Fitting a nanobody to the helices of a histidine kinase

A helical surface that mixes greasy and polar side chains poses an awkward chemical problem. A binder has to cover methionine, leucine and phenylalanine, which favor shelter from water, while accommodating nearby hydroxyls and charges, which are costly to bury without a partner. Here that surface belongs to a histidine kinase from Chloroflexota, possibly a single domain of it, and the binder is a nanobody. All structures and binding outcomes below are computed, not measured.

Target sequence: MPNIDQATFDNLKQMSGEDFINELIDTCLEDAPKLVMELRAALAAQDSDSFRRAAHSLKSNAATFGALGVAELAKELETLGRENRLTDAGNRLTVLDEAVKSACSELRGLKS

Starting nanobody: EVQLVESGGGLVQAGGSLRLSCVASGIVDDLDFMAWYRQPPGNERDWVATIIRHKILYADSVKGRFTVSRDNAKNTLYLQMNSLEPEDTATYYCWDFGEQIWGQGTLVTVSS

Predicted structure:
Amino acid sequence: MPNIDQATFDNLKQMSGEDFINELIDTCLEDAPKLVMELRAALAAQDSDSFRRAAHSLKSNAATFGALGVAELAKELETLGRENRLTDAGNRLTVLDEAVKSACSELRGLKS
Amino acid sequence: EVQLVESGGGLVQAGGSLRLSCVASGIVDDLDFMAWYRQPPGNERDWVATIIRHKILYADSVKGRFTVSRDNAKNTLYLQMNSLEPEDTATYYCWDFGEQIWGQGTLVTVSS
Repeated sequence: MPNIDQATFDNLKQMSGEDFINELIDTCLEDAPKLVMELRAALAAQDSDSFRRAAHSLKSNAATFGALGVAELAKELETLGRENRLTDAGNRLTVLDEAVKSACSELRGLKS
Repeated sequence: EVQLVESGGGLVQAGGSLRLSCVASGIVDDLDFMAWYRQPPGNERDWVATIIRHKILYADSVKGRFTVSRDNAKNTLYLQMNSLEPEDTATYYCWDFGEQIWGQGTLVTVSS
């Protein structure tokens, strides 16, 4: 199963116009690793509000480009942050980091 | 659940200005992954502008005339439209990438 949902990506491309899809992709690729780092820092600090906000941003980033598996993991983390339950994170951040890397690799391949 | 409500549309003469608002309700922290689109009468919806975290991107047709801003305290995304032309006539929509929802739209009519 591809890491990027083609229908979601194709809809974004159609709506955003040809001239800007690559710039949008580049912005996403720059931001996603930073958001994973923010999640790690917030977890280490036990800062639920910062954790929730970073998770929300990553969910939105991933959903924008069709990385639906990443978006679902980020939604779970967002819920943990909202509920002040960071101790329940388990290995989700490691799984998320791997999923983000895979989705970003595929997304780079979709640039024209 | 998040809802988007656009306002500020109306009838304006060519060369005039309008500011559109998109108010997000529900649990919304930051307006980090949002877009403005427009649908001219009888035509498909066209991309106007996108905010992705710190980056704002504009379609070439509006660059220099339209400015996107946001007020997170009011959960409001703005589109300042200057130097309006009859070709800007459309229903304007805001879009939330993370929640994948549209607002109801606000009609802008630019007369010659």

Numbering runs sequentially along each chain, with no antibody scheme, and CDR1 to CDR3 are the nanobody's binding loops. Each step alters the baseline, meaning the best design so far. Substitutions are always in the nanobody.

Step 1. D32E, I52V, A59Q and G98K arrive together. Beforehand, I52 in CDR2 rests on the target's L24, G98 in CDR3 grazes its S60 and A63, and the other two have no steady partner. The variant's predicted bond with the target is weaker than the baseline's. No reliable pose emerges, so no single substitution can be blamed, and the set is dropped.

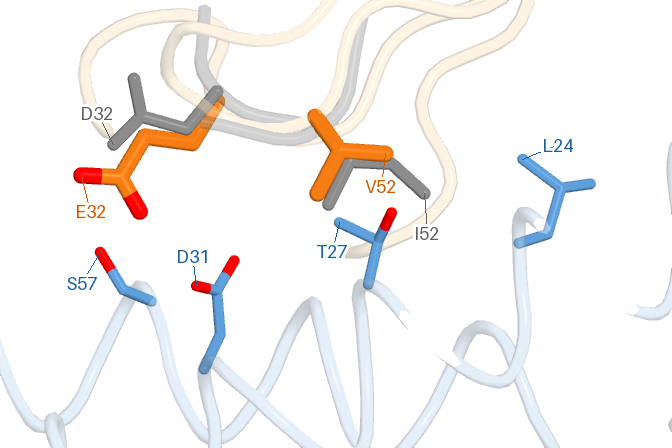
I52V and D32E near target L24, T27, D31 and S57, with the variant laid onto the earlier pose; old side chains are gray, new ones orange and target residues blue. The close-ups each come from a single predicted structure, whose polar contacts are dashed; the discussion ignores those that don't recur across predictions.

Step 2. Next come L57F, G98A, E99N and Q100W. L57 lies against target L24, E99 forms a salt bridge with target K59, and G98 and Q100 brush the surface around A63. The binder is now expected to bind less readily. Its pose is uncertain; added bulk and a lost charge in CDR3 are possible causes, and nothing is kept.

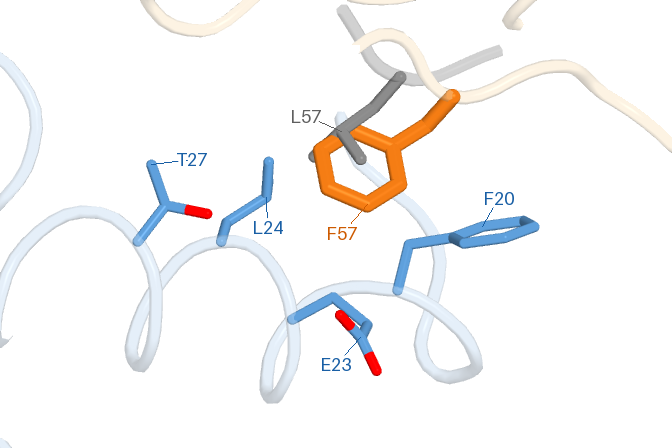
L57F beside target F20, E23, L24 and T27.

Step 3. L57F is tried alone, replacing the CDR2 leucine that touches target L24. Compared with the baseline, it produces equivalent predicted binding. The ring reaches target F20 and E23 as well as L24, yet the broader contact brings no clear gain. The baseline stands.

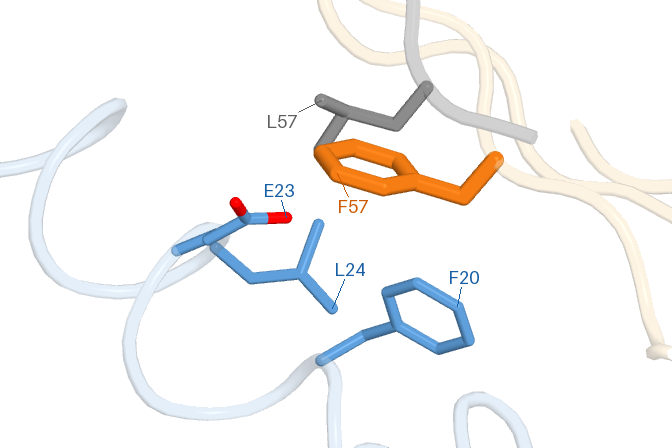
L57F with target F20, E23 and L24.

Step 4. F33Q replaces a CDR1 ring that sits on the target's polar S60 and N61. Following this substitution, the modelled binder holds on about as strongly as before. Glutamine keeps the S60 contact, suggesting that a ring is optional here, while the binder's D29 edges toward the like-charged target E78. The baseline is unchanged.

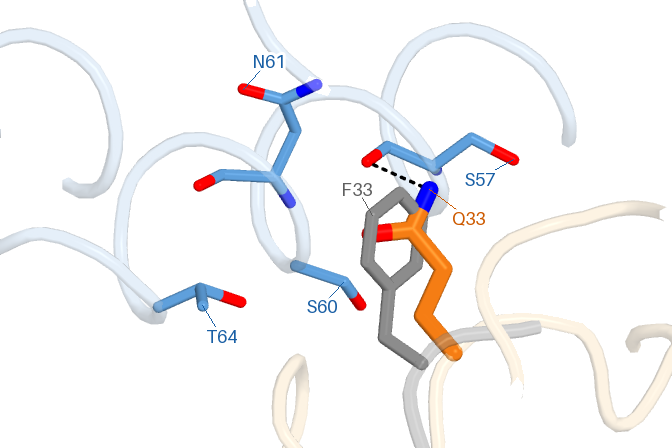
F33Q among target S57, S60, N61 and T64.

Step 5. F33T puts a short, branched side chain over the same target pair, S60 and N61. In this variant, the computed bond is weaker. Threonine only skims the surface, and framework W47 loses target M15, although binder D32 gains a hydrogen bond to target S57. Threonine probably lacks the reach, and it is discarded.

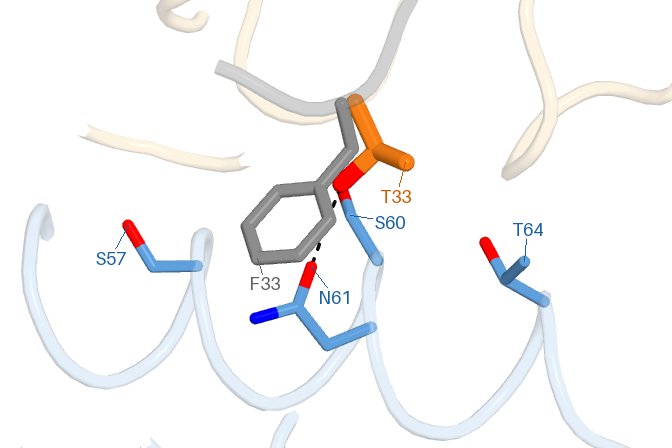
F33T among target S57, S60, N61 and T64.

Step 6. D32G, T50N, Y58L and F97Y are combined. F97 in CDR3 presses on target L12 and T64, Y58 grazes target F20, and D32 and T50 make no steady contact. The binder is predicted to bind much as before. Tyrosine keeps both of phenylalanine's partners and the other three contribute little contact, which may explain the draw. None is carried forward.

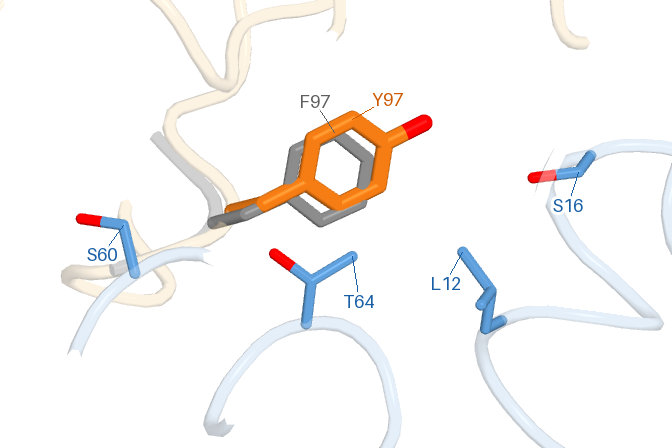
F97Y near target L12, S16, S60 and T64.

Step 7. I52H exchanges the nonpolar contact with target L24 for a polar ring. Relative to the baseline, it produces looser modelled binding. Histidine turns to target T27 and D31, hydrogen-bonding to the latter, while the binder's W47–M15, R53–D31 and E99–K59 contacts with the target disappear. One hydrogen bond apparently cannot repay those losses, so isoleucine stays.

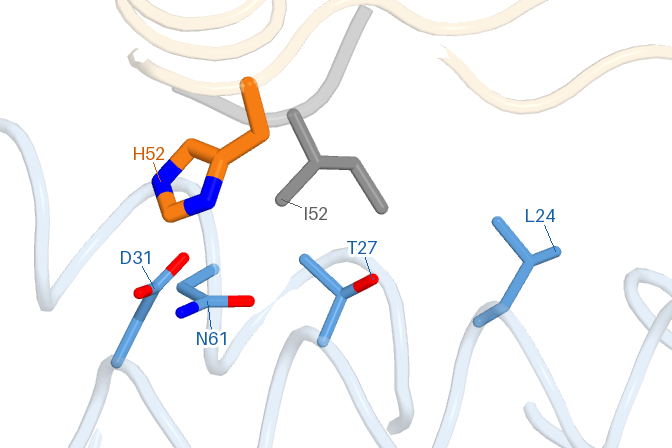
I52H with target L24, T27, D31 and N61.

Step 8. Y58F removes the hydroxyl from a CDR2 residue that just reaches target F20. Afterward, predicted binding is about as strong as before. F58 has no steady partner, so this position seems peripheral. Tyrosine is retained.

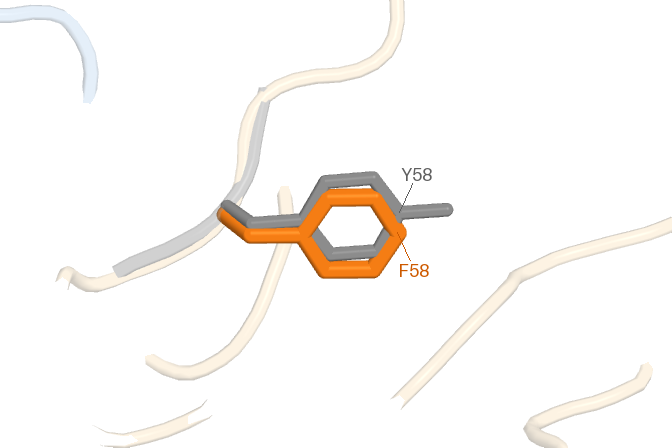
Y58F, with the old binder laid onto the new pose and no target residue close enough to draw.

Step 9. F97W enlarges the ring lying on target L12 and T64. The variant's computed bond is about as strong as the baseline's. Tryptophan keeps both contacts and adds target M15, so there appears to be room but little reward for filling it. It is not adopted.

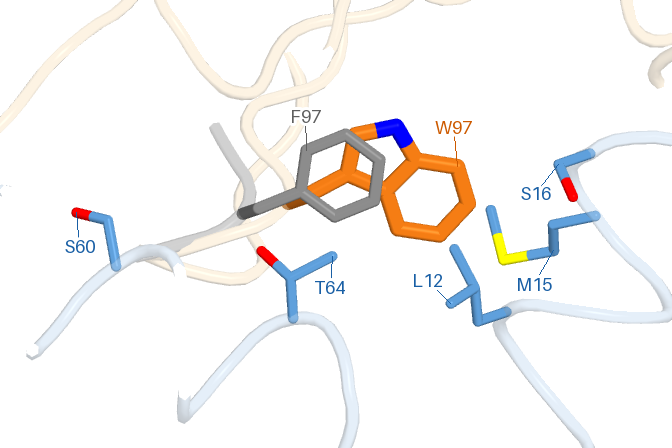
F97W with target L12, M15, S16, S60 and T64.

Step 10. D30R, L57E, Y58R and E99I reshuffle the charges. D30 lightly touches target R53 and H56, L57 and Y58 face target L24 and F20, and E99 pairs with target K59. The binder is now expected to bind less readily, and no dependable pose is found. Charges beside a greasy patch, an arginine near another arginine and a deleted salt bridge are all plausible culprits. The set is dropped.

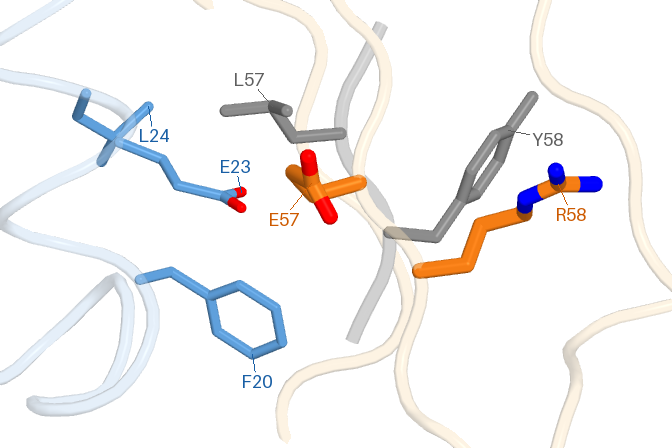
L57E and Y58R near target F20, E23 and L24.

Step 11. F33N offers a small amide in place of the ring on target S60 and N61. This produces roughly equivalent predicted binding. Asparagine hydrogen-bonds to target S60 and T64, and binder R53 to target S57, but the W47–M15 contact and E99–K59 salt bridge go. Gains and losses seem to cancel, and the baseline holds.

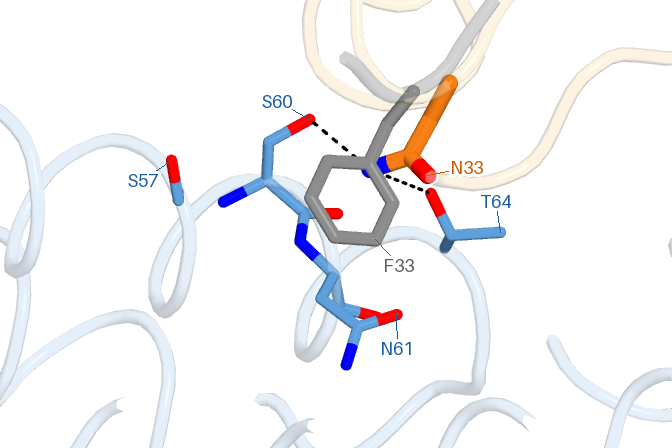
F33N among target S57, S60, N61 and T64.

Step 12. F97I swaps the ring on target L12 and T64 for a branched aliphatic group. The modelled binder then binds about as strongly as before. Isoleucine gives up L12 but touches A63 and T64, suggesting that several hydrophobic shapes serve here. Phenylalanine stays.

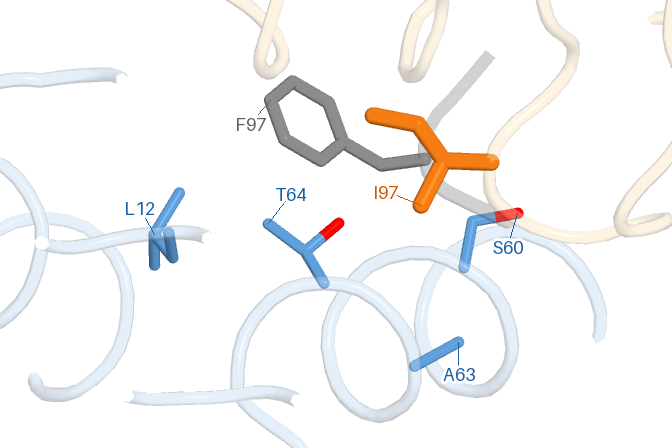
F97I near target L12, S60, A63 and T64.

Step 13. V28I, T50V, I56T and L57F go in together. Of the old residues, only L57 has a steady partner, target L24. In this variant, the predicted bond is stronger, and all four enter the baseline. The pose shifts: V50 meets target M15, F57 covers target S16, F20 and L24, and F97 trades target L12 for M15, while I28 and T56 lack steady contacts. Better coverage of the greasy patch may be responsible, but L57F alone was neutral and no one substitution can take the credit.

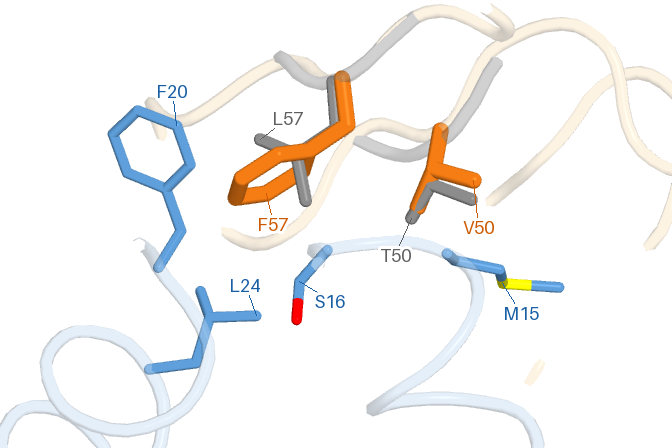
L57F and T50V with target M15, S16, F20 and L24, the old binder laid onto the new pose.

Step 14. F33H alters the ring that now touches target S60, N61 and T64. The binder is expected to bind more readily, and H33 joins the baseline. The pose moves again: histidine stays on S60 and N61, binder D30's backbone hydrogen-bonds to target H56, and D32 bonds to target S57, though W47 and I52 lose some packing. A polar ring plausibly combines phenylalanine's reach with a better match to these polar neighbors.

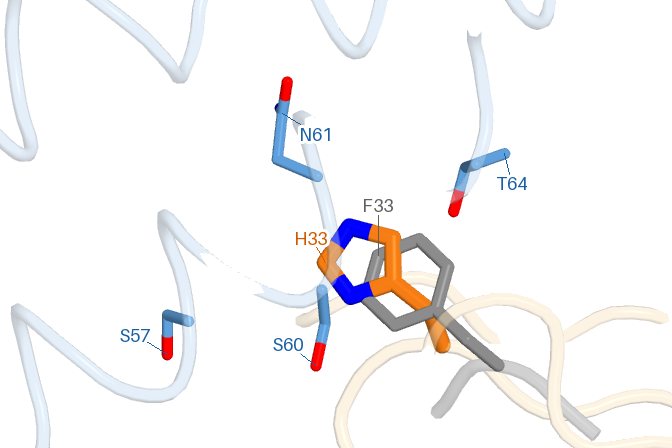
F33H among target S57, S60, N61 and T64.

Step 15. D32T replaces the CDR1 aspartate now hydrogen-bonded to target S57. Against the baseline, it produces looser computed binding. T32 finds no steady partner, the pose shifts, and binder D30 and Y37 lose hydrogen bonds to target H56 and M15. Aspartate seems to help anchor this pose, although it was replaceable in step 6, when it had no partner. D32 stays.

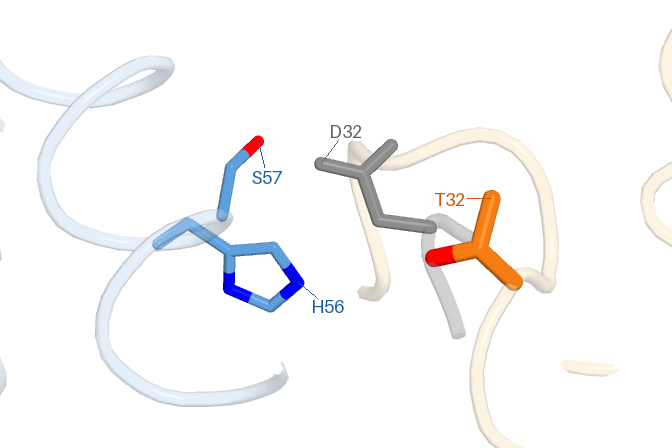
D32T near target H56 and S57.

Step 16. G98L adds a side chain where glycine skims target S60, A63 and T64. Following it, the binder is predicted to bind more weakly. L98 touches target N61 and its backbone hydrogen-bonds to T64, but binder D29 loses its salt bridge to target R52 and D30 its bond to H56. The bulk may nudge CDR1 out of place, and it is rejected.

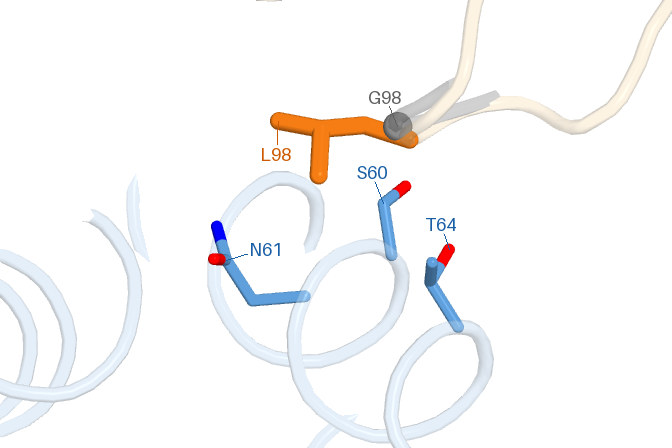
G98L with target S60, N61 and T64, the old binder laid onto the new pose.

Step 17. W95R puts a charge in place of a CDR3 ring resting on target M15. The variant's modelled bond is weaker. Arginine makes no steady contact, and framework Y37 loses its hydrogen bond to the M15 backbone. The methionine probably needs nonpolar cover, so tryptophan remains.

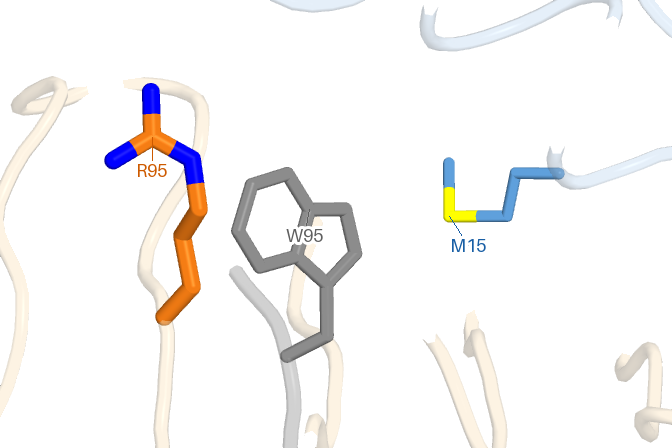
W95R beside target M15.

Step 18. G98N tries an amide at the glycine that skirts target S60, A63 and T64. The binder is now expected to bind far less readily. N98 presses on S60 and Y37's hydrogen bond is lost, modest changes that do not explain so large a drop. Every variant replacing G98 has fared worse, suggesting that the loop needs glycine's small size or flexibility. Glycine is kept.

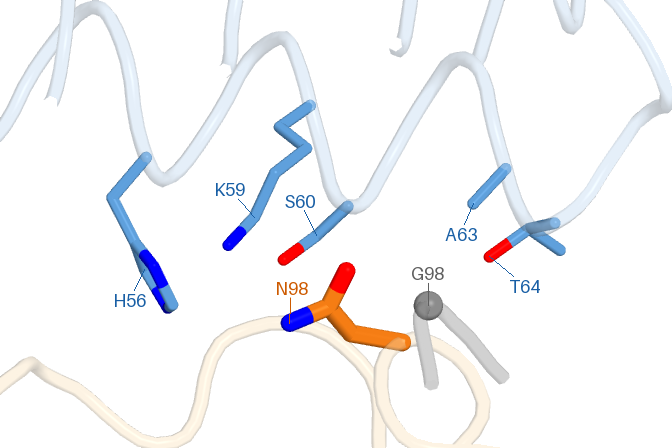
G98N with target H56, K59, S60, A63 and T64.

Step 19. H54D changes a CDR2 residue with no steady target contact. Compared with the baseline, it produces tighter predicted binding and is kept. D54 also lacks a steady partner, but H33 gains packing on target S57 as D32 loses it, and I52 regains target L24. The effect may be indirect, through loop shape; the contacts do not settle it.

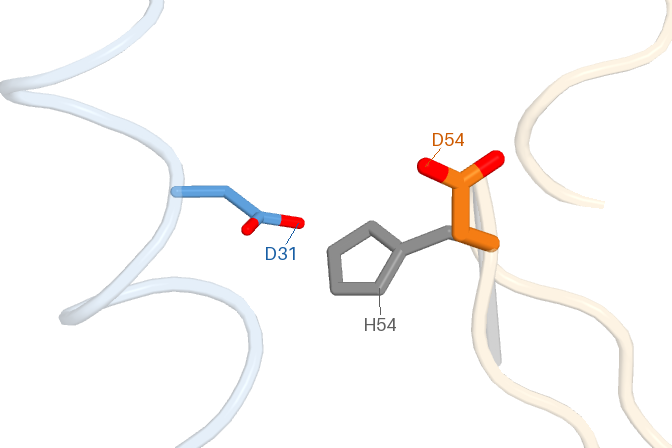
H54D near target D31.

The overall best design carries V28I, F33H, T50V, H54D, I56T and L57F. It is predicted to bind far better than the starting nanobody, with a confidently modelled interface.

Final nanobody: EVQLVESGGGLVQAGGSLRLSCVASGIIDDLDHMAWYRQPPGNERDWVAVIIRDKTFYADSVKGRFTVSRDNAKNTLYLQMNSLEPEDTATYYCWDFGEQIWGQGTLVTVSS

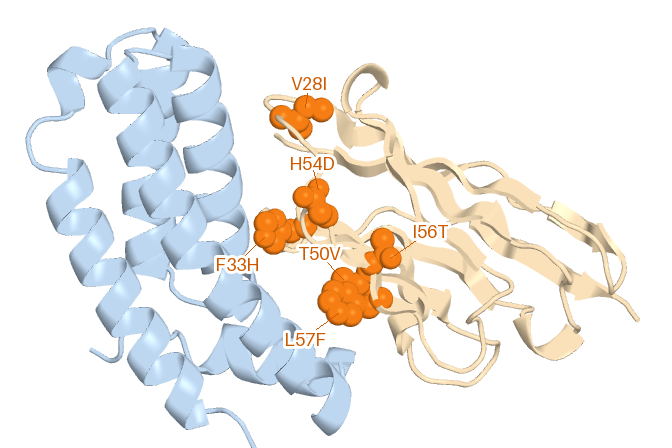
The whole final complex, with the target pale blue, the binder pale orange and side chains that differ from the start as orange spheres.

So what does this target want? The predictions favor broad hydrophobic cover. The binder's Y37, W95 and W102 surround target M15, its W47, V50 and F57 meet F20, and its I52 rests on L24. Binder position 97, on target L12 and T64, accepts several hydrophobic shapes.

Over the target's S57, S60 and N61, the predictions favor a polar ring, H33, with binder D32 hydrogen-bonding alongside. Salt bridges complete the modelled interface: binder D29 with target R52, E99 with K59, K55 with E30, and R53 with D31 and E38, though none is tested by a lone substitution. Aspartate is favored at binder position 54, for unclear reasons.

The things to avoid in the binder, by these predictions, are a side chain at 98, arginine at 95, histidine at 52 and threonine at 32 or 33. Extra contacts alone are a poor guide, since a new one often comes at the expense of others elsewhere.